# Recognition of a HicB-like antitoxin by an antibody Fv

A surface that joins strands to helices poses a mixed chemical problem: a partner must satisfy polar backbone groups, cover nonpolar side chains and accommodate scattered charges, all in one orientation. The site studied here, on a bacterial HicB-like antitoxin domain-containing protein, was of this kind.

Target sequence: MAKQRKLHVLEYELAVKVNKDPSGGFVAKSLVWKDCYAQGDTIDEVTNEIASVAASLIELYKEEGLTIPLKEKKTSKAIFRIPVYTS

Starting Fv: VH: QVQLQQSGPRLVRPSQTLSLTCAISGDSISNSEYAWSWIRQSPSRGLEWLGRTDKYFDGDNYYAVSVKSRITVNPDTSRNQFTLQLNSVTPEDTALYYCARDQKLRGTREYGDYWGQGTLVTVSS VL: QSALTQPASVSGSPGQSITISCTGTSSGVRRFKYVSWYQQHPDKAPKVLLYDVSKRPSGVSSRFSGSKSGNTASLTISGLQAEDQADYHCSSELNIVLGVFGGGTKLTVL

Predicted structure:
């Protein structure tokens, strides 16, 4: 079952969708940023992984001069708070 | 039995577009078990994944960040082939170019299980 | 250059075991979790030897084995044979759209 979440990564908001993978485990994907996805064995793992991937991609895109397709958050400090849902 | 046959020009001038074609036999580009990619190899940078078309995973193509602004990979189901277009080439794009079929693994992992014969493309005036 | 560092060359004699390393370079923002290994003979396309660190596709000799500890993956070739003389490339998906390759290692069999 797909679940959507909003994460805070550096100065950006990252909306993600988590799906169970047919071959096992979970895949998280950004709703708007195709380059931004991750896999893991649990929902918690894949949520942490995609946040880490997003941070890496943001830095890489800034270095390469590419536009980051995410909404900047208005707070001055990034805080990760992710609800965990069990089914 | 699966074979990937490459074709395209071997010499391209700077600022032009590099175009290569990979024709598939023994499998279908529409087979959802596989993705299809372009890789290049040069002495200065070694092997590099350039782009991947995965028509049935997400319906979109995926490109290396370093070339993302210049690259297009296009599947052609009617001809059972896929192409690489790399715009605005420089001599640093000189390389041996390969196409490959990617065996899909859990999540987003892949490895190339069948490769084309390679095409040495020189970018020079 | 490459996010994955391999030794430029290694050598061994027939019958020996050799190990080729692949180390993820740290930028603090890239991850190094799953590794594949490719063998490439001169004038040939690469051929996959291992995926997911240690798994062999069908048809690959059990003389090829893989392991990973922390930020370093290893390819071990046991019972070295003359036909093992080739270039060896590691590849990893650093959770960036496409994988990256190491710089490659030339194996010479003496």
């Amino acid at each position: 079952m797909a679940k959507q979440r909003k994460l805070h990564v550096l100065e950006y908001e990252l909306a993600v969708k988590v799906n169970k993978d047919p071959s096992g485990g979970f895949v998280a994907k950004s709703l708007v940023w195709k380059d931004c996805y991750a896999q893991g064995d649990t929902i918690d793992e894949v949520t942490n992984e995609i946040a880490s991937v997003a941070a890496s991609l943001i830095e890489l895109y800034k270095e390469e001069g590419l536009t980051i397709p995410l909404k900047e958050k208005k707070t001055s400090k990034a805080i990760f708070r992710i609800p965990v849902y069990t089914s | 039995q699966v074979q990937l046959q490459q074709s395209g020009p071997r010499l391209v001038r700077p600022s032009q577009t590099l175009s290569l074609t990979c024709a598939i036999s023994g499998d279908s580009i529409s087979n959802s078990e596989y993705a299809w990619s372009w890789i290049r190899q040069s002495p200065s940078r070694g092997l590099e994944w350039l782009g991947r078309t995965d028509k049935y995973f997400d319906g979109d193509n995926y490109y290396a960040v370093s070339v993302k602004s210049r690259i297009t990979v296009n599947p052609d189901t009617s001809r059972n082939q896929f192409t690489l277009q790399l715009n605005s080439v420089t001599p640093e794009d000189t390389a041996l170019y390969y196409c490959a079929r990617d065996q899909k693994l859990r999540g987003t992992r892949e490895y190339g299980d069948y490769w084309g014969q390679g095409t040495l493309v020189t970018v020079s005036s | 250059q490459s996010a994955l560092t391999q030794p430029a060359s290694v050598s061994g004699s027939p019958g020996q075991s050799i190990t080729i390393s692949c180390t993820g370079t740290s930028s603090g923002v890239r991850r190094f979790k799953y590794v594949s290994w490719y063998q490439q003979h001169p004038d040939k396309a690469p051929k996959v030897l291992l995926y997911d660190v240690s798994k062999r596709p069908s048809g690959v000799s059990s003389r090829f084995s893989g392991s990973k500890s922390g930020n370093t993956a290893s390819l071990t070739i046991s019972g070295l044979q003359a036909e093992d003389q080739a270039d060896y490339h590691c590849s990893s998906e650093l959770n960036i759209v496409l994988g990256v390759f190491g710089g490659g290692t030339k194996l010479t069999v003496l």

Every verdict on binding, like every structure, came from prediction rather than measurement. Numbering runs sequentially along each chain, and antibody residues are labelled heavy or light. Each step mutated the best design so far, called the reference, and was compared with it.

## 1. Heavy 107 and light 95

Heavy G107->E in CDR-H3 and light N95->S in CDR-L3 left predicted affinity about the same. The glycine's backbone hydrogen bond to target D21 disappeared, as did the asparagine's marginal contacts, and neither replacement engaged the target steadily. These contacts apparently mattered little in this pose. The starting design remained the reference.

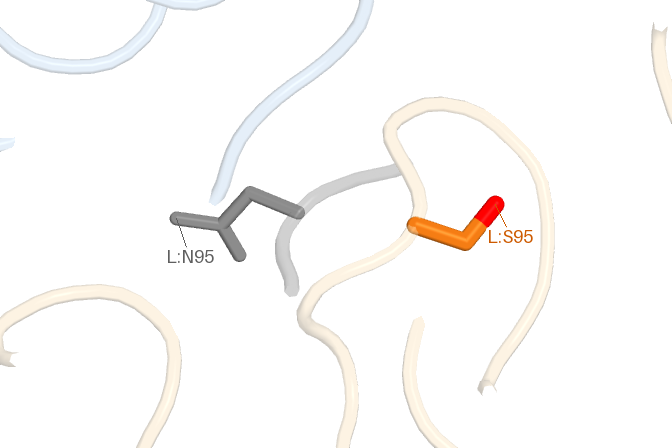
Light N95->S, with the old side chain gray and the new one orange; target residues, blue in the close-ups, are too distant to appear here. The close-ups each come from a single predicted structure, whose polar contacts are dashed; the discussion ignores those that don't recur across predictions.

## 2. Heavy 106 and light 34

Heavy R106->S in CDR-H3, with light Y34->N in CDR-L1, was predicted to impair binding and was dropped. No reliable pose emerged. The arginine had formed a salt bridge with target D41, whereas the tyrosine only grazed target Q39, making the lost charge the likelier cause.

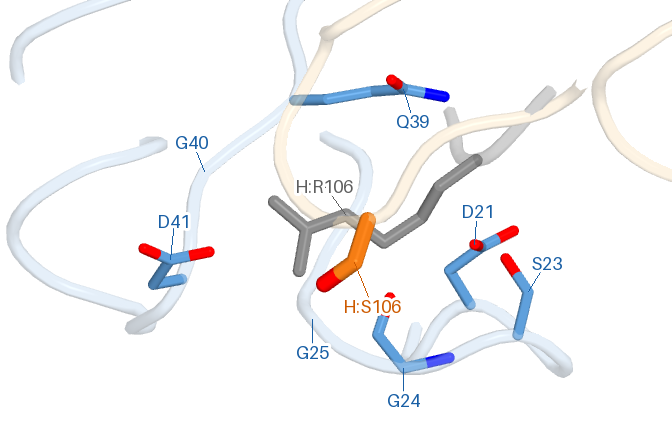
Heavy R106->S beside target D21, Q39 and D41.

## 3. Heavy 55 and 107

With heavy K55->N in CDR-H2 and heavy G107->K, predicted affinity was essentially unchanged. Heavy 55 made no lasting contact in either form. The new lysine traded a backbone hydrogen bond to target D21 for one to Q39 and paired with target D41 and E45. These added contacts brought no evident benefit, and the reference stood.

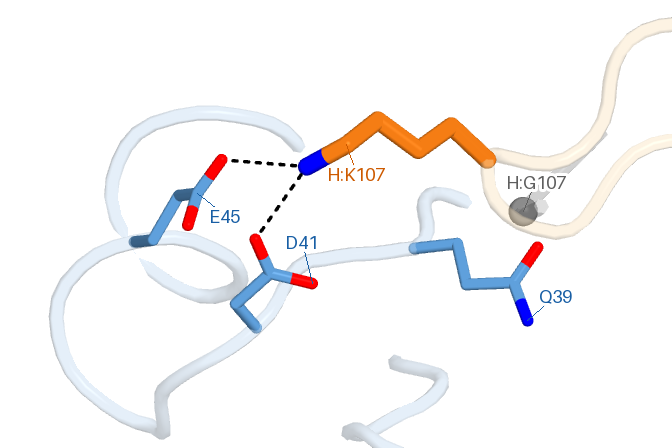
Heavy G107->K with target Q39, D41 and E45.

## 4. Heavy 60, 106 and 107

Heavy D60->R in CDR-H2, together with heavy R106->K and G107->D, increased predicted affinity and gave a new reference. Heavy 60 still lay against target K34, but the pose shifted. Heavy K106 and D107 made backbone hydrogen bonds to target S23, the latter also to Q39, replacing the links to target D41 and D21. Light N95 gained a hydrogen bond to the target D35 backbone. This comparison alone could not apportion the credit.

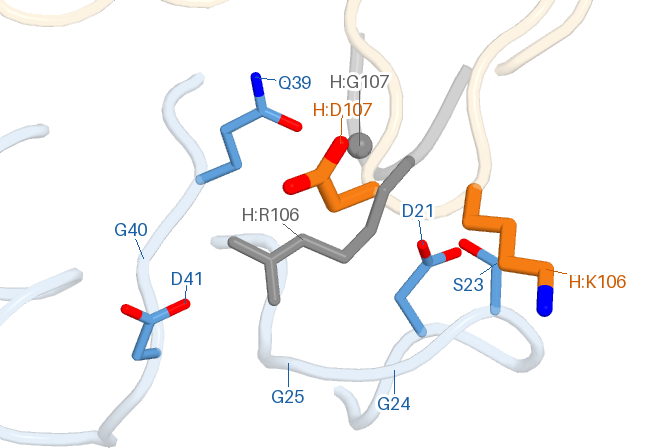
Heavy R106->K and G107->D near target D21, S23, Q39 and D41.

## 5. Heavy 109 and light 96

Heavy R109->S in CDR-H3 and light I96->R in CDR-L3 sharply decreased predicted affinity and were discarded. The original arginine had rested on target Q39, and the isoleucine's backbone had bonded to target Y37. The variant could not be placed reliably; lost packing or a bulky charge beside the target strand may have been responsible.

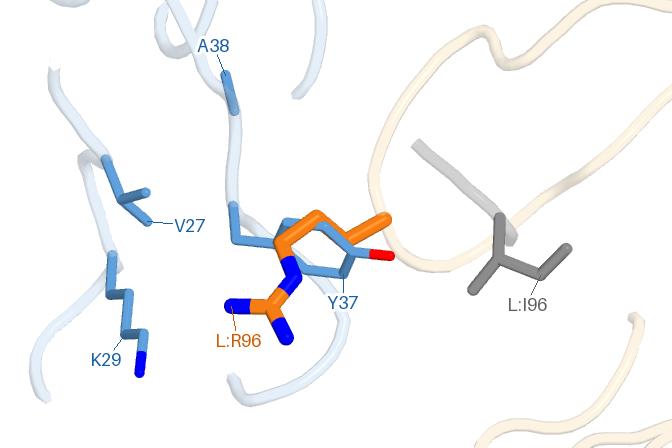
Light I96->R, overlaid on the reference pose near target V27, K29, Y37 and A38.

## 6. Heavy 106 and 107

Heavy K106->R and D107->G were predicted to improve binding, and both were kept. As the pose shifted again, the glycine made no steady contact. The arginine packed against target D21, G25, V27 and Q39, hydrogen-bonded to the G24 and G40 backbone, and paired with D41. Its flat guanidinium group can donate hydrogen bonds over a wider span than lysine's amine, which probably suited this niche.

The new reference differed from the start only by heavy D60->R, isolating that mutation as favorable in the predictions. Its continued packing on target K34 did not explain why.

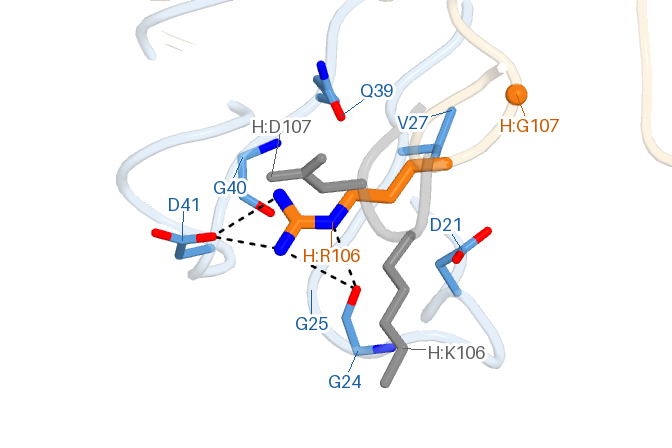
Heavy K106->R and D107->G among target D21, G24, Q39, G40 and D41.

## 7. Heavy 60 and 106

After heavy R60->E and R106->H, predicted affinity decreased steeply, so the reference was retained. The glutamate gained a salt bridge with target K34, but the histidine only skimmed the arginine's niche. The pose moved, and light N95 lost its hydrogen bonds to the target backbone. Histidine was plausibly too short and too weakly charged, although either mutation could have contributed.

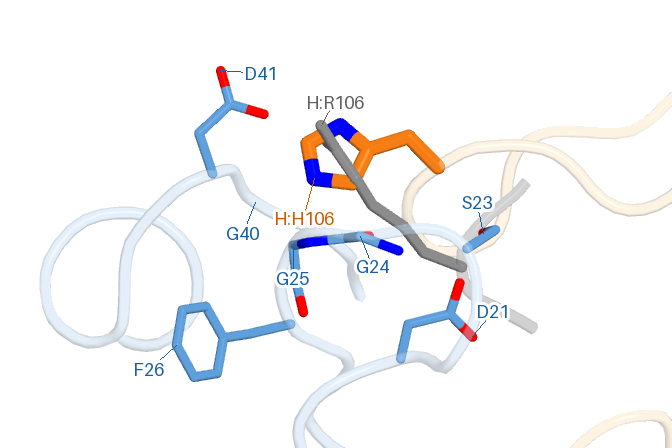
Heavy R106->H beside target S23, G24, G40 and D41.

## 8. Heavy 105 and 106

The CDR-H3 mutations heavy L105->F and R106->L were predicted to impair binding severely and were not kept. No dependable pose was found. Leucine could not reproduce the arginine's polar bonds, and phenylalanine may have crowded target Q39, where heavy L105 had packed.

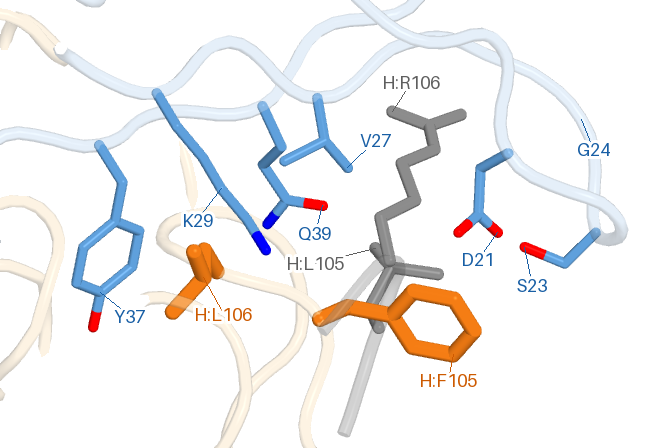
Heavy L105->F and R106->L, overlaid on the reference pose near target D21, V27, Y37 and Q39.

## 9. Heavy 60 and 106

Pairing heavy R60->E with heavy R106->N greatly decreased predicted affinity, leaving the reference in place. Asparagine can form hydrogen bonds but lacks the reach and charge that had engaged target D41. Without a trustworthy pose, the glutamate's effect near target K34 remained unclear.

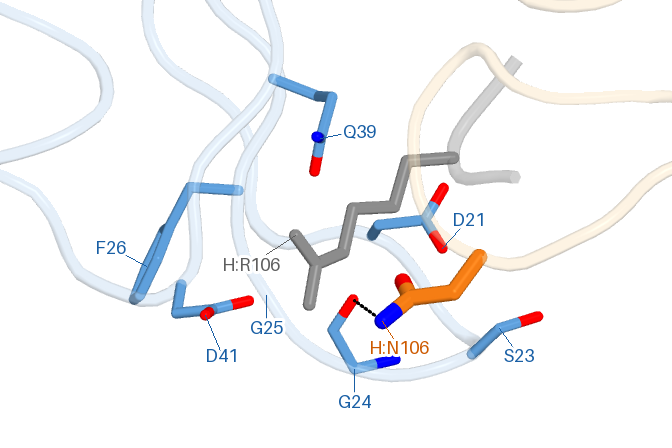
Heavy R106->N with target D21, G24, Q39 and D41.

## 10. Heavy 105 and light 98

Heavy L105->Q and, in CDR-L3, light L98->W brought a large decrease in predicted affinity and were set aside. The heavy-chain leucine had touched target Q39, while the light-chain leucine fitted against helical target residues V53, S56 and L57. Tryptophan may have been too large there, but no reliable structure was available to show it.

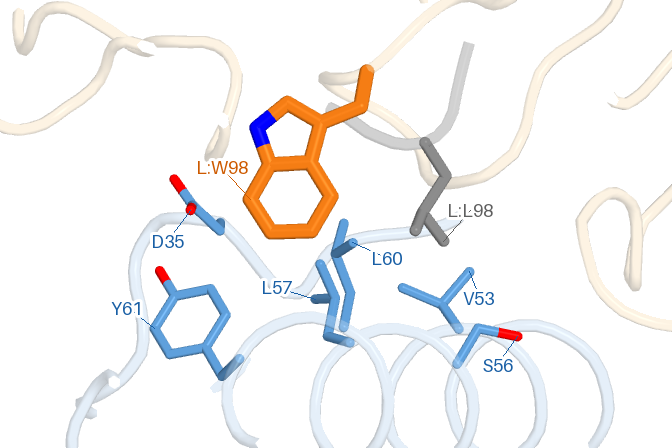
Light L98->W, overlaid on the reference pose against target V53, S56, L57 and L60.

## 11. Heavy 32 and 57

With heavy S32->K in CDR-H1 and heavy F57->W in CDR-H2, predicted affinity increased, and the variant became the reference. Where phenylalanine had only brushed target K29, tryptophan covered target V27, K29 and Y37. Neighboring heavy Y56 gained a hydrogen bond to target D21. Heavy 32 had no steady contact before or after, so the broader ring was the likelier contributor, though it was not tested alone.

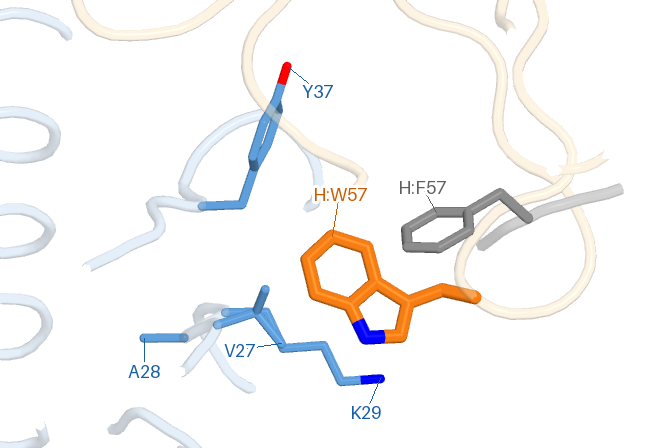
Heavy F57->W against target V27, A28, K29 and Y37.

## 12. Heavy 57, 106 and 108

Heavy W57->Q, R106->L and T108->S were together predicted to impair binding greatly, and none was adopted. They removed the aromatic cover on the target strands, the charge facing target D41 and a CDR-H3 methyl group near target Y37. The pose became uncertain, and these losses could not be separated.

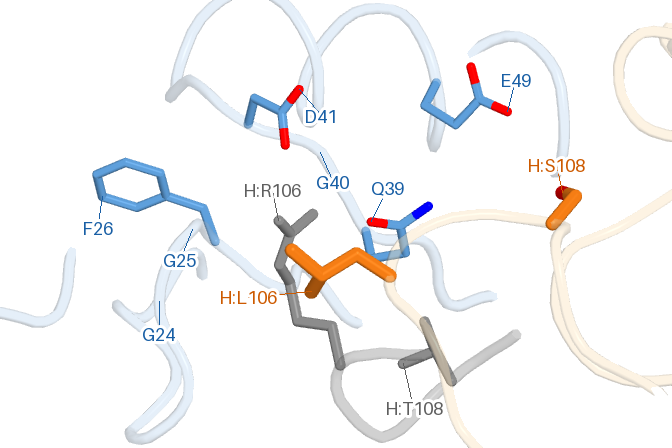
Heavy R106->L and T108->S, overlaid on the reference pose near target G24, Q39, D41 and E49.

## 13. Light 29 and 95

Light V29->N in CDR-L1 and light N95->W strongly decreased predicted affinity and were rejected. Light 29, formerly resting on target S56 and E59, gained hydrogen bonds to them. The tryptophan, however, lay on target S56 and L60, abandoning the bonds from light N95 to the target D35 and Y37 backbone. New helix contacts apparently did not compensate.

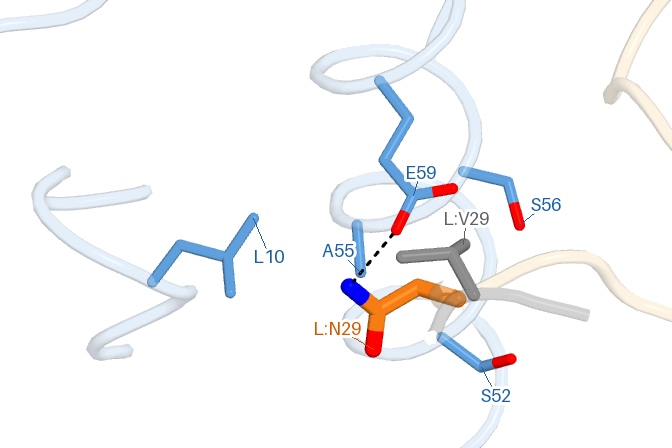
Light V29->N near target A55, S56 and E59.

## 14. Heavy 57 and 108, light 31

Combining heavy W57->P and T108->G with light R31->N in CDR-L1 was predicted to impair binding severely, and the reference held. Proline lost the tryptophan's packing, glycine scarcely reached target Y37, and light 31 stayed peripheral. Reduced cover of the strands was a plausible cause, perhaps compounded by altered loop conformations.

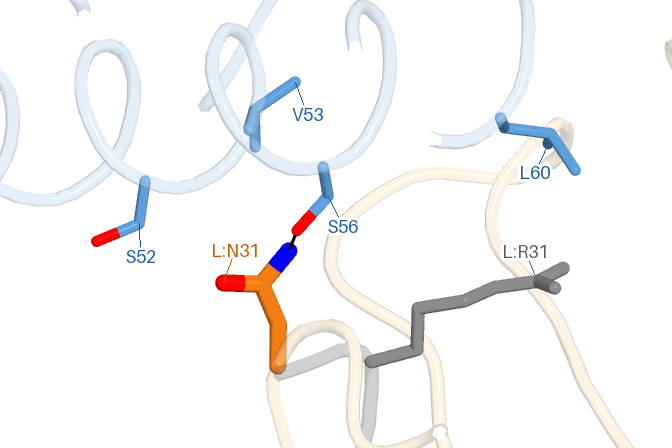
Light R31->N beside target S52, V53, S56 and L60.

## 15. Light 95 and 97

With light N95->L and V97->N, both in CDR-L3, predicted affinity decreased sharply; neither was retained. Leucine, whose side chain cannot hydrogen-bond, settled on target S56. Light 97 moved from target D35 and L57 to Y37, and light I96 lost its backbone bond to target Y37. Exchanging polar and nonpolar positions seemingly disturbed the loop's alignment.

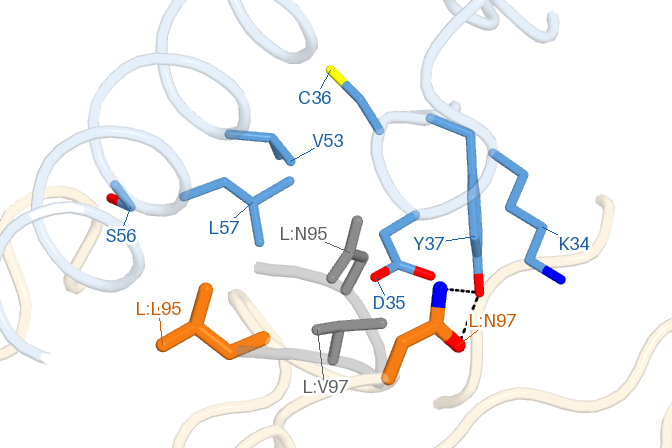
Light N95->L and V97->N among target D35, Y37, S56 and L57.

## 16. Heavy 106, light 29 and 30

Heavy R106->K with light V29->K and R30->Y was predicted to impair binding greatly and was not carried forward. Heavy K106 kept the salt bridge to target D41 but lost the arginine's packing and other hydrogen bonds. Light K29 gained a salt bridge with target E63, and light 30 remained marginal. Charge alone seemed insufficient at heavy 106, although the light-chain mutations may have shared the cost.

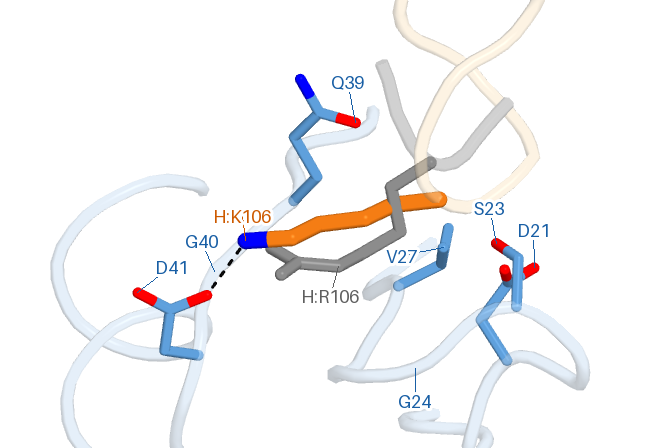
Heavy R106->K with target D21, G24, Q39, G40 and D41.

## What the predictions favored

The best design was the reference from step 11. It carried heavy S32->K, F57->W and D60->R, and ranked far above the start in predicted binding.

Final Fv: VH: QVQLQQSGPRLVRPSQTLSLTCAISGDSISNKEYAWSWIRQSPSRGLEWLGRTDKYWDGRNYYAVSVKSRITVNPDTSRNQFTLQLNSVTPEDTALYYCARDQKLRGTREYGDYWGQGTLVTVSS VL: QSALTQPASVSGSPGQSITISCTGTSSGVRRFKYVSWYQQHPDKAPKVLLYDVSKRPSGVSSRFSGSKSGNTASLTISGLQAEDQADYHCSSELNIVLGVFGGGTKLTVL

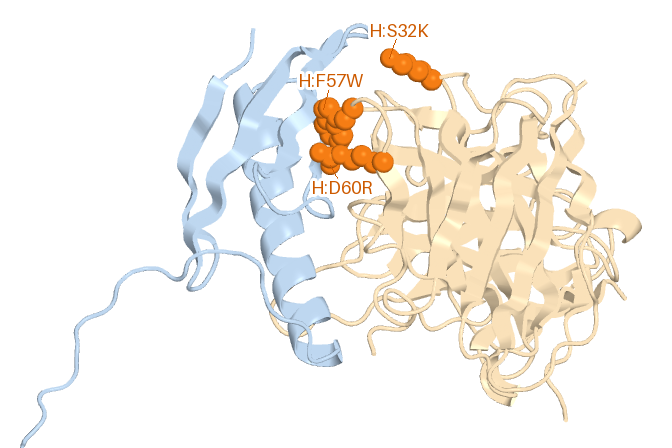
The final complex, with the target pale blue, the antibody pale orange and side chains that differ from the start as orange spheres.

On the heavy chain, the predictions favored arginine at 106, joining a salt bridge to target D41 with packing and hydrogen bonds to the nearby backbone. They also favored a broad aromatic ring at heavy 57 over target V27, K29 and Y37, with heavy T108 against the same tyrosine. Arginine was preferred to aspartate at heavy 60 despite nearby target lysines, so simple charge matching was a poor guide.

On the light chain, the favored arrangement placed a small hydrogen-bonding amide, N95, against the target backbone at D35 and Y37. Aliphatic light L94, V97 and L98 covered the target helix around V53 and L57.

The changes to avoid, inferred from combined mutations, were replacing heavy R106, stripping the packing around target Y37, and putting bulkier or differently polar side chains into CDR-L3. Extra salt bridges did not by themselves ensure higher predicted affinity.